# Shaping a minibinder against a Bacillota effector binding domain

The target is a bacterial transcription activator effector binding domain-containing protein from Bacillota.

Target sequence: MTKLEVKQNKKLVLKQVLVKQHKNIELDKFEEKLNHFTNQLQLFKVQTFGPLVTRNAGTTIHDDGNLTTDYELYIQAHDYKQYKHSFQIKERLEFPNCIYLKFKGKPEDLHYAHSKLDLYLYEEGLTSNGDVITVLINEYPEQIEVDLFRPVASL

Starting binder sequence: NASFFDFKGSPLMKALLTEMRAHAIFQKEYRKKGGAAVAAALRKYRQDDDDDDEDLLLFAYLIV

In silico complex, binder last:
């Protein structure tokens, strides 16, 4: 596992973005929606540049124990405007002030990275909107690599 | 770089779902108990594997 070192004042910039927005989706449907997104990219033979990005805008625990989540899916694509009928498109998507953490390690250890980010926000007195942005870089059988971003309020 | 072909049952997908679930519980406990209590539980979790109470099990839920 790579040493977990939180960095402040990081900016995430995506260009030529295909966007899919999901609101109030049962959490157990997240895998299905993510796979559908990637299946569409394959079906249309989209020429992507860069990794898949997810933005989790919040998960609600309902009284019956059910979980629903709001999230967006992003990918950068060459000639992105041609896919406007299947995706929302954005020329540029910015998250200008984030705390950041690179995680490279066992999938079961990912929660340590998130806990460190949560603790950092509290100890530094930083205010976050609750968004969790994950850049999905690599997956191997015993190791994942992700970049984690949390937008924070400017002072 | 990253594969975008199949996330079904992958270790990455399982980790993402676990984290999203744990984060919702964390935010609920943060609002209920306040940030200081939650931060103390997170610090204890990282430093100690001793017999733990319900608060530590809540954040160890990220492990299970």
């Amino acid at each position: 596992m790579t040493k977990l070192e939180v960095k402040q004042n990081k900016k995430l910039v995506l260009k030529q973005v295909l966007v899919k927005q999901h609101k109030n989706i049962e959490l157990d449907k997240f895998e299905e929606k993510l796979n559908h997104f990637t299946n569409q990219l394959q079906l249309f033979k989209v020429q992507t540049f860069g990794p898949l990005v997810t933005r989790n805008a919040g998960t609600t625990i309902h009284d019956d124990g059910n979980l629903t989540t709001d999230y967006e899916l992003y990918i950068q694509a060459h000639d992105y405007k041609q896919y406007k009928h299947s995706f929302q498109i954005k020329e540029r998507l910015e998250f200008p002030n984030c705390i950041y953490l690179k995680f490279k390690g066992k999938p079961e250890d990912l929660h340590y990275a998130h806990s460190k980010l949560d603790l950092y926000l509290y100890e530094e007195g930083l205010t976050s909107n609750g968004d969790v942005i994950t850049v999905l870089i690599n997956e191997y059988p015993e190791q994942i690599e992700v970049d984690l971003f949390r937008p924070v309020a400017s002072l | 770089n990253a594969s975008f072909f199949d996330f079904k049952g992958s270790p990455l997908m399982k980790a993402l779902l676990t984290e999203m679930r744990a984060h919702a519980i964390f935010q609920k406990e943060y609002r209920k108990k306040g940030g200081a209590a939650v931060a103390a539980a997170l610090r204890k979790y990282r430093q100690d594997d001793d017999d733990d109470d319900e608060d530590l099990l809540l954040f160890a839920y990220l492990i299970v």

All structures and binding effects described here come from computation, not from measurement.

## The second helix and the N-terminal loop

The first candidate, Arg46Leu, is computed to be strongly favorable. In the binder's second helix, Arg46 only grazes the target's Lys116. Leucine settles against target residues Tyr112, Ser115, Lys116 and Leu119, and its backbone hydrogen-bonds to Tyr112. Nearby, the binder's Leu42 and Tyr45 also reach the target's Ser115. The likely explanation is that a compact, nonpolar side chain fits this helical surface while removing a positive charge from beside a lysine. This becomes the best design so far.

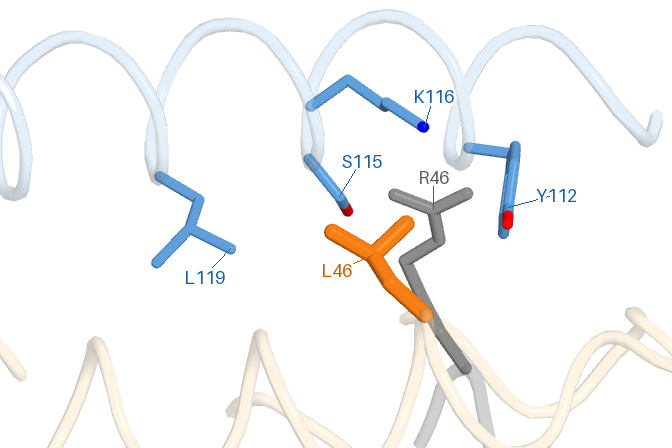
Arg46Leu beside target residues Tyr112, Ser115, Lys116 and Leu119, with the old side chain in gray, the new one in orange and the target's residues in blue. In every panel, a dashed line is a polar contact in that particular model; the discussion ignores those that don't recur across predictions.

Lys8Glu, in the binder's N-terminal loop, is expected to make little difference. The lysine brushes the target's Glu31 and Asn35, while the glutamate hydrogen-bonds to Glu31 through its backbone. Such a bond needs no particular side chain, which may be why reversing the charge matters so little. Lys8 stays.

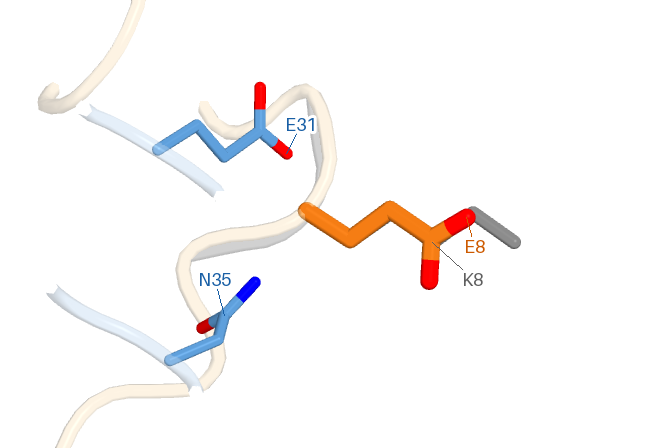
Lys8Glu near the target's Glu31 and Asn35.

Back in the second helix, Ala39Lys is expected to hurt badly. The binder's alanine rests on the target's Tyr122. Lysine instead meets the target's Leu119 and forms a salt bridge with Glu123, but the whole binder shifts, and its Tyr45 loses touch with the target's Ser115. A small residue here probably lets the helix sit close, an advantage the new charge pair cannot replace. The mutation is dropped.

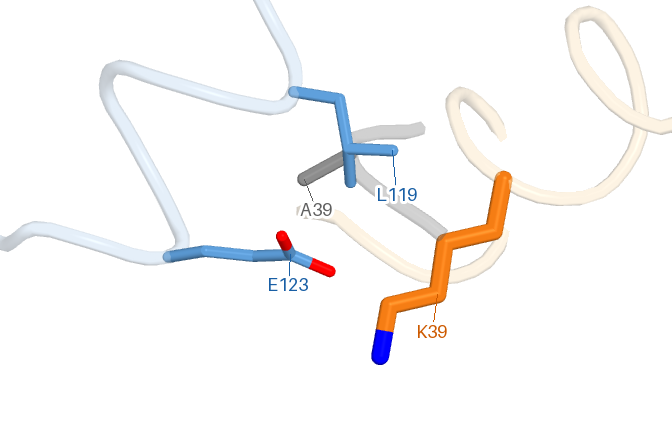
Ala39Lys with the target's Leu119 and Glu123, the old binder laid onto the new pose.

## Facing the target helix from His111 to Glu123

Ala22Tyr is computed to be favorable. From the binder's first helix, Ala22 scarcely reaches the target's His111. Tyrosine lies along target residues His111, His114, Ser115 and Asp118, hydrogen-bonding to the backbone of His114 and to Asp118. A broad ring tipped with a hydroxyl seems well suited to this polar surface, since it can both cover it and bond to it.

Other contacts rearrange: the binder's Pro11 moves from the target's Pro107 to Pro141, and the binder's Glu19 gives up a hydrogen bond to the target's His111. Tyr22 joins Leu46 in the best design so far.

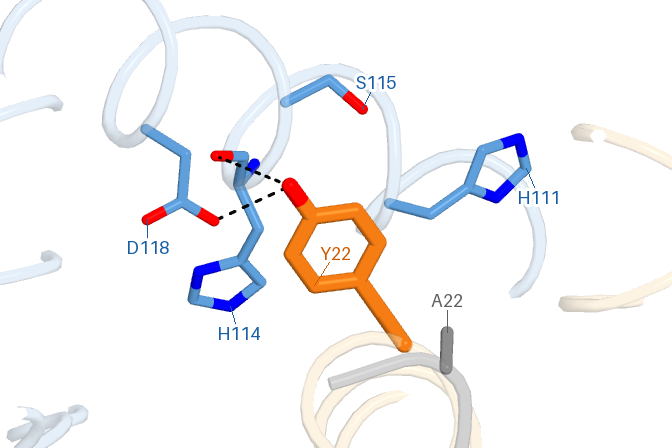
Ala22Tyr alongside target residues His111, His114, Ser115 and Asp118.

Tried again with Tyr22 in place, Ala39Lys is computed to be highly unfavorable. This time the lysine keeps alanine's contact with the target's Tyr122 and adds Leu119 and Glu123, though without a salt bridge. Contacts also reshuffle along the binder's first helix, where Leu16 loses the target's Thr54. Lysine fares poorly with or without the charge pair, which suggests that its length is the problem. Ala39 is retained.

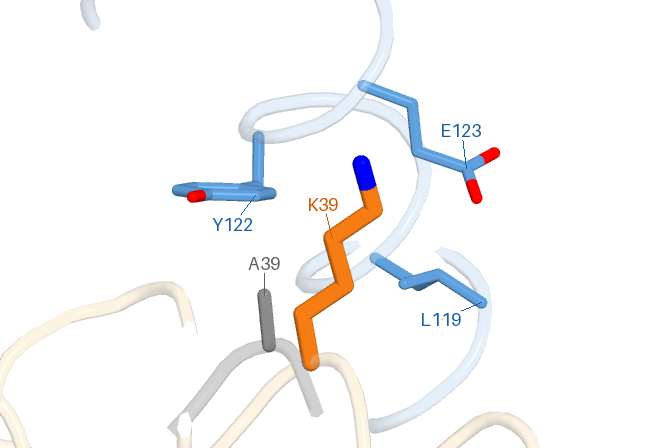
Ala39Lys next to the target's Leu119, Tyr122 and Glu123.

## Along the first helix

The next candidate, Leu16Phe, is expected to hurt. The binder's Leu16 lies between the target's helical Phe30 and its strand residues Thr54, Thr134 and Leu136. Phenylalanine keeps Phe30 and Thr54 and picks up Leu34, but lets go of Thr134 and Leu136. The binder's Phe7 also loses the target's Leu52 and Leu136. The rigid ring appears to fit this hydrophobic site less well and to disturb its neighbors, so leucine stays.

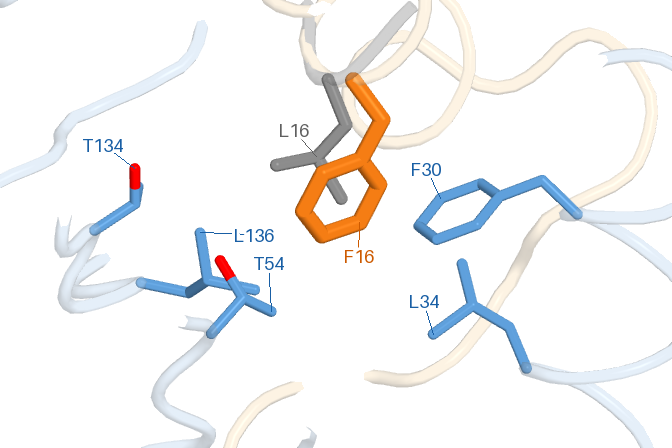
Leu16Phe among target residues Phe30, Leu34, Thr54, Thr134 and Leu136.

With Thr18Val, the computed effect is neutral. The binder's threonine touches the target's Glu108 and His111, and valine keeps His111 while exchanging Glu108 for Leu110. The side chains are nearly the same shape, and the threonine hydroxyl has no hydrogen bond with the target to lose. The mutation is not adopted.

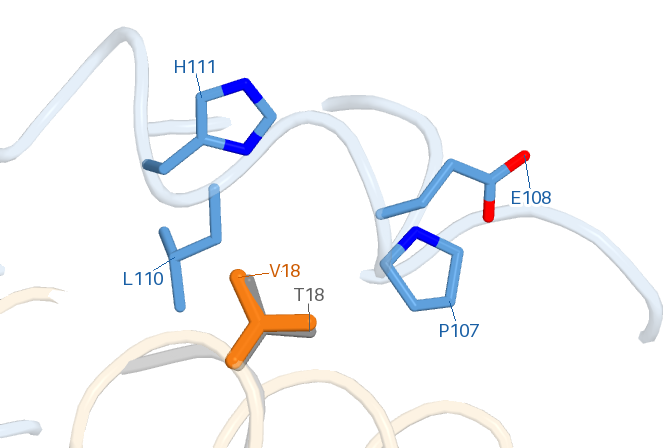
Thr18Val with the target's Pro107, Glu108, Leu110 and His111.

## The far end of the second helix and the third helix

Leu46Tyr is computed to be unfavorable. In the best design so far, the binder's Leu46 nestles against the target's Ser115, Lys116 and Leu119. Tyrosine gives these up to lie on the target's Tyr112 and hydrogen-bond to its backbone. Neither arginine nor tyrosine covers the patch as leucine does, so a medium-sized aliphatic side chain looks like the best match. Leu46 remains.

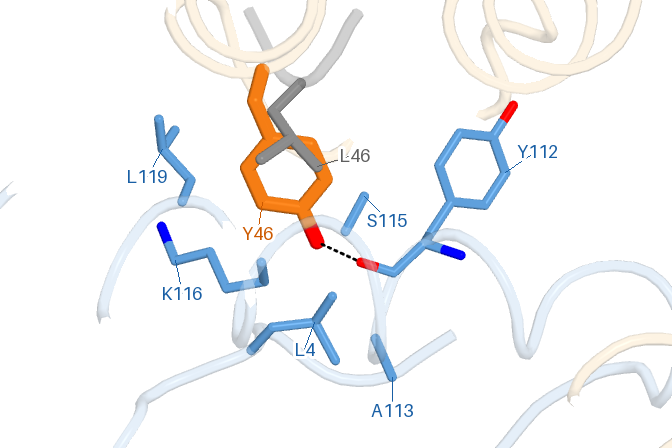
Leu46Tyr near target residues Tyr112, Ser115, Lys116 and Leu119.

Asp55Ala, in the binder's third helix, is expected neither to help nor to hurt. Neither residue makes lasting contact with the target, so removing the charge has little to act on at the interface. The best design so far is unchanged.

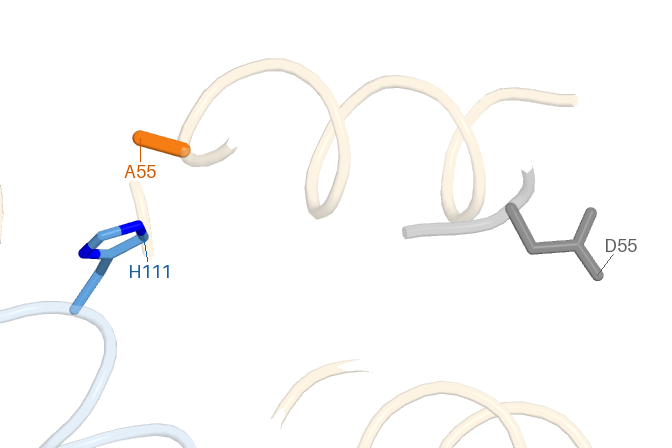
Asp55Ala and the target's His111, with the old binder laid onto the new pose.

## Where the first helix meets the target's strands

Ala15Ile is expected to hurt a great deal. The binder's Ala15 tucks against the target's Pro107 and Ile144. Isoleucine keeps Ile144 and trades Pro107 for Leu110, but its neighbors suffer. The binder's Leu12 loses its backbone hydrogen bond to the target's Glu139, while binder residues Phe7 and Pro11 part from the target's Leu136 and Pro141, respectively. The branched side chain probably wedges the start of the helix out of place, despite its hydrophobic surroundings. Alanine is kept.

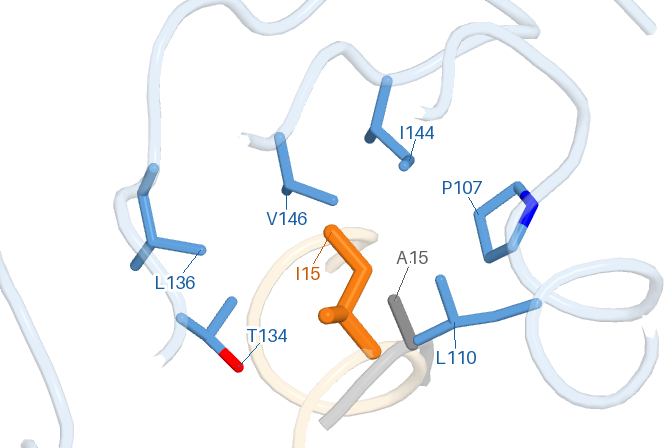
Ala15Ile surrounded by target residues including Pro107, Leu110, Leu136 and Ile144.

Further along the helix, Met20Leu is computed to be about neutral. Both side chains touch the target's Leu27 and Phe30, with methionine also reaching Thr69 and leucine reaching Asn56. The binder's Leu16 loses the target's Thr54 and Thr134, at no evident overall cost. Either nonpolar residue seems to serve at position 20, and Met20 stays.

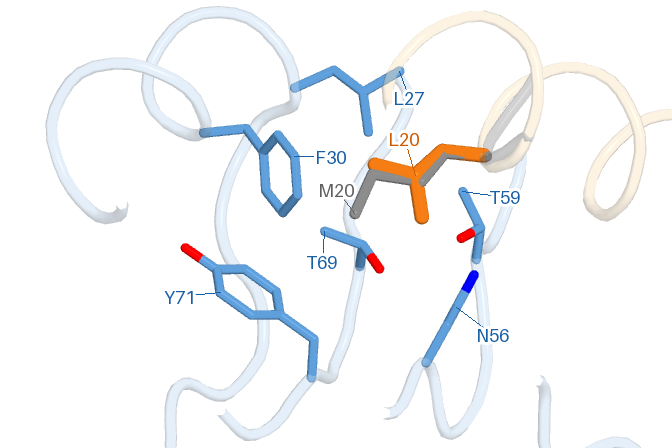
Met20Leu with target residues including Leu27, Phe30, Asn56 and Thr69.

## The second helix beside Tyr122 and Glu123

The mutation Arg43Leu is computed to be very unfavorable. The binder's arginine leans on the target's Leu119 and forms a salt bridge with Glu123. Leucine preserves only the Leu119 contact, and the binder's Glu19 also loses a hydrogen bond to the target's His114. The missing salt bridge is the likeliest cause, since arginine offers both a carbon chain for Leu119 and a charged tip for Glu123. Arg43 is retained.

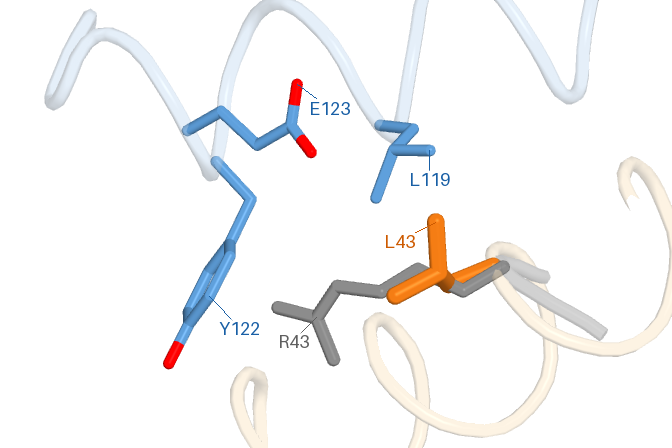
Arg43Leu facing the target's Leu119, Tyr122 and Glu123.

Ala36Pro is expected to leave binding much as it is. The binder's alanine only skims the target's Tyr122, whereas proline rests against it. Proline is often tolerated near the beginning of a helix, but the closer contact brings no computed advantage, and it is not carried forward.

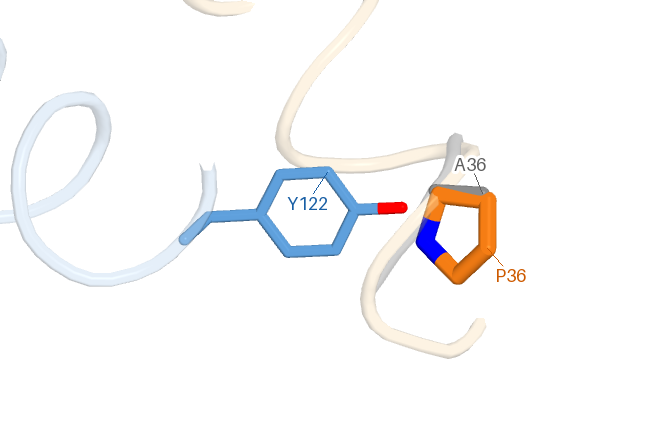
Ala36Pro beside the target's Tyr122.

## Both ends of the first helix and the loop before it

For Leu12Phe, the computed result is essentially no change. Like the binder's leucine, phenylalanine touches the target's Leu136, Glu139 and Ile144 and keeps the backbone hydrogen bond to Glu139. It also reaches the target's Asn138, although the binder's Glu19 loses its bond to the target's His114. There seems to be room for a ring here, but no reward for it, so Leu12 stays.

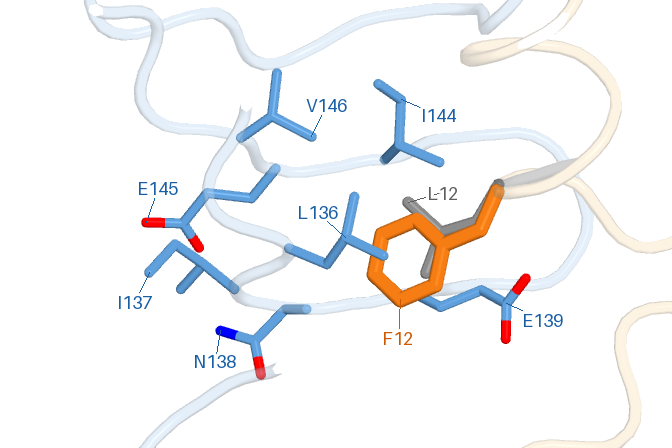
Leu12Phe against target residues including Leu136, Asn138, Glu139 and Ile144.

Phe26Tyr is likewise expected to have little effect. Either ring on the binder lies against the target's Asp118. The added hydroxyl forms no hydrogen bond with the target, which may explain the lack of benefit. Phenylalanine is kept.

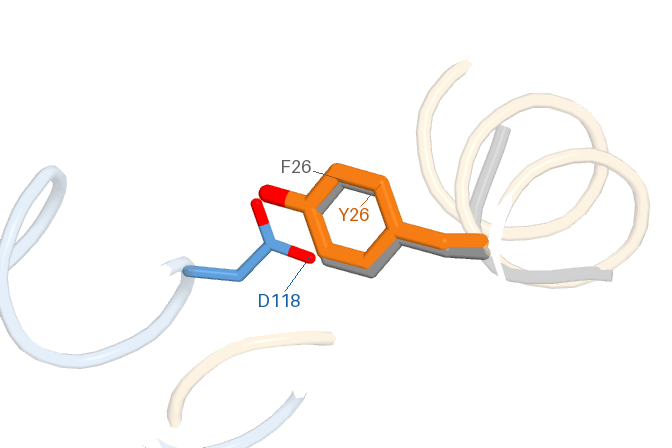
Phe26Tyr next to the target's Asp118.

Another candidate, Arg21Phe, is computed to be neither favorable nor unfavorable. The binder's arginine touches the target's Leu27, and phenylalanine extends this to Leu67, while the binder's Leu16 slips off the target's Thr54. Unlike Arg43, this arginine has no salt bridge with the target, which probably makes it easier to replace. With nothing gained overall, Arg21 remains.

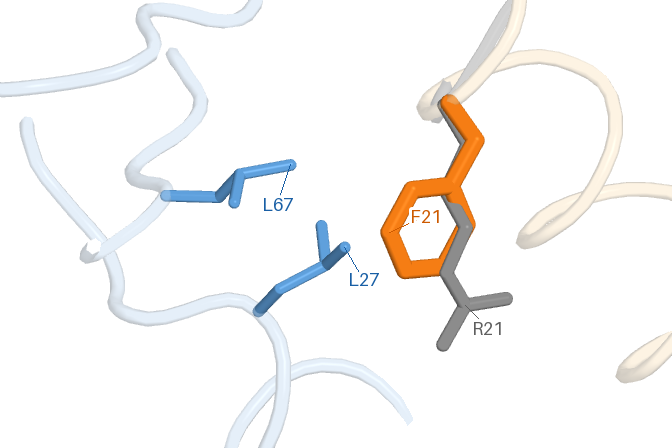
Arg21Phe near the target's Leu27 and Leu67.

Lys28Met is not expected to change binding appreciably. Both binder side chains rest on the target's Ile61. That contact presumably relies on the long nonpolar stretch they share and has no need for lysine's charge. The mutation is set aside.

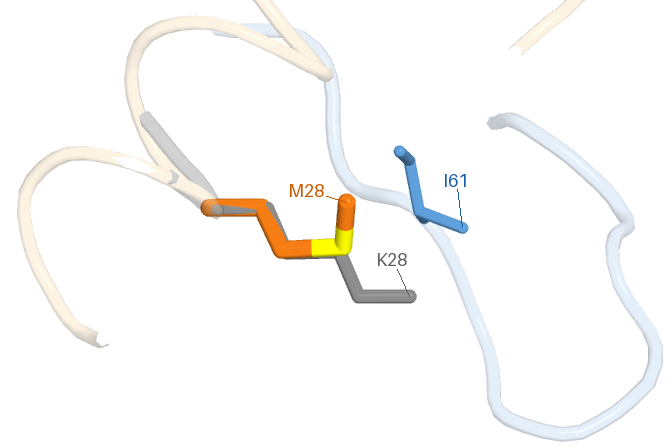
Lys28Met alongside the target's Ile61.

In the N-terminal loop, Phe7Tyr is computed to be roughly neutral. Both rings sit among target residues Leu34, Thr38, Leu52 and Leu136. The backbone hydrogen bond from this position to the target's Asn35 disappears, while the binder's Ser10 bonds to the target's Glu139 and its Lys14 forms a salt bridge with the target's Glu108. These changes may offset each other, and Phe7 stays.

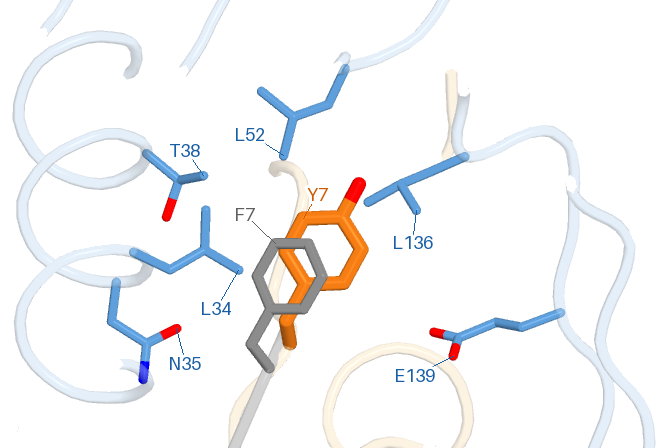
Phe7Tyr among target residues Leu34, Asn35, Thr38, Leu52, Leu136 and Glu139.

## The whole interface

The best design overall carries Arg46Leu/Ala22Tyr. It is computed to be far more favorable than the starting binder, and its interface is predicted with confidence.

Final binder sequence: NASFFDFKGSPLMKALLTEMRYHAIFQKEYRKKGGAAVAAALRKYLQDDDDDDEDLLLFAYLIV

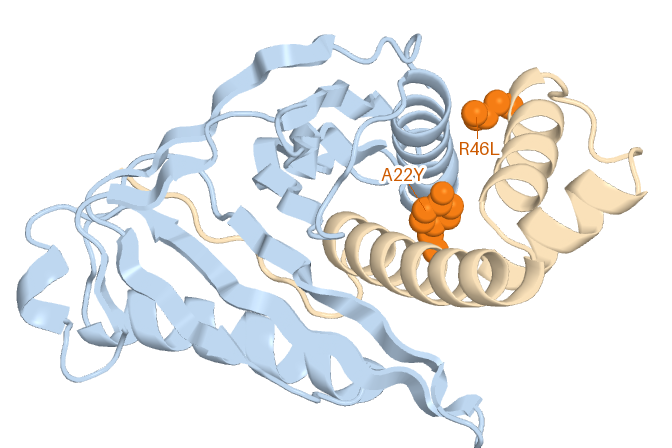
The final complex, with the target in pale blue, the binder in pale orange and the side chains that differ from the start as orange spheres.

The predictions favor a binder that fits closely along the target's helix from His111 to Glu123. That means leucine at binder position 46 for the patch around Ser115, Lys116 and Leu119, tyrosine at 22 to cover His111 and His114 and bond to Asp118, and arginine at 43 to pair with Glu123.

The rest of the modelled interface is largely hydrophobic, with the binder's Phe7, Leu12, Leu16 and Met20 covering the target's Leu27, Phe30, Leu34, Leu136 and Ile144. Leucine is preferred at 16, whereas 7 accepts either phenylalanine or tyrosine, 12 either leucine or phenylalanine, and 20 either methionine or leucine. The mutations tried at binder positions 8, 18, 21, 26, 28, 36 and 55 are expected to matter little.

Binder positions 15 and 39 are predicted to do best staying small, as alanine. The things to avoid are extra bulk at those sites, aromatic rings at 16 or 46, arginine at 46 beside the target's Lys116, and loss of the salt bridge at 43. On this target, the predictions favor a new contact when it fills available space without costing the contacts already there.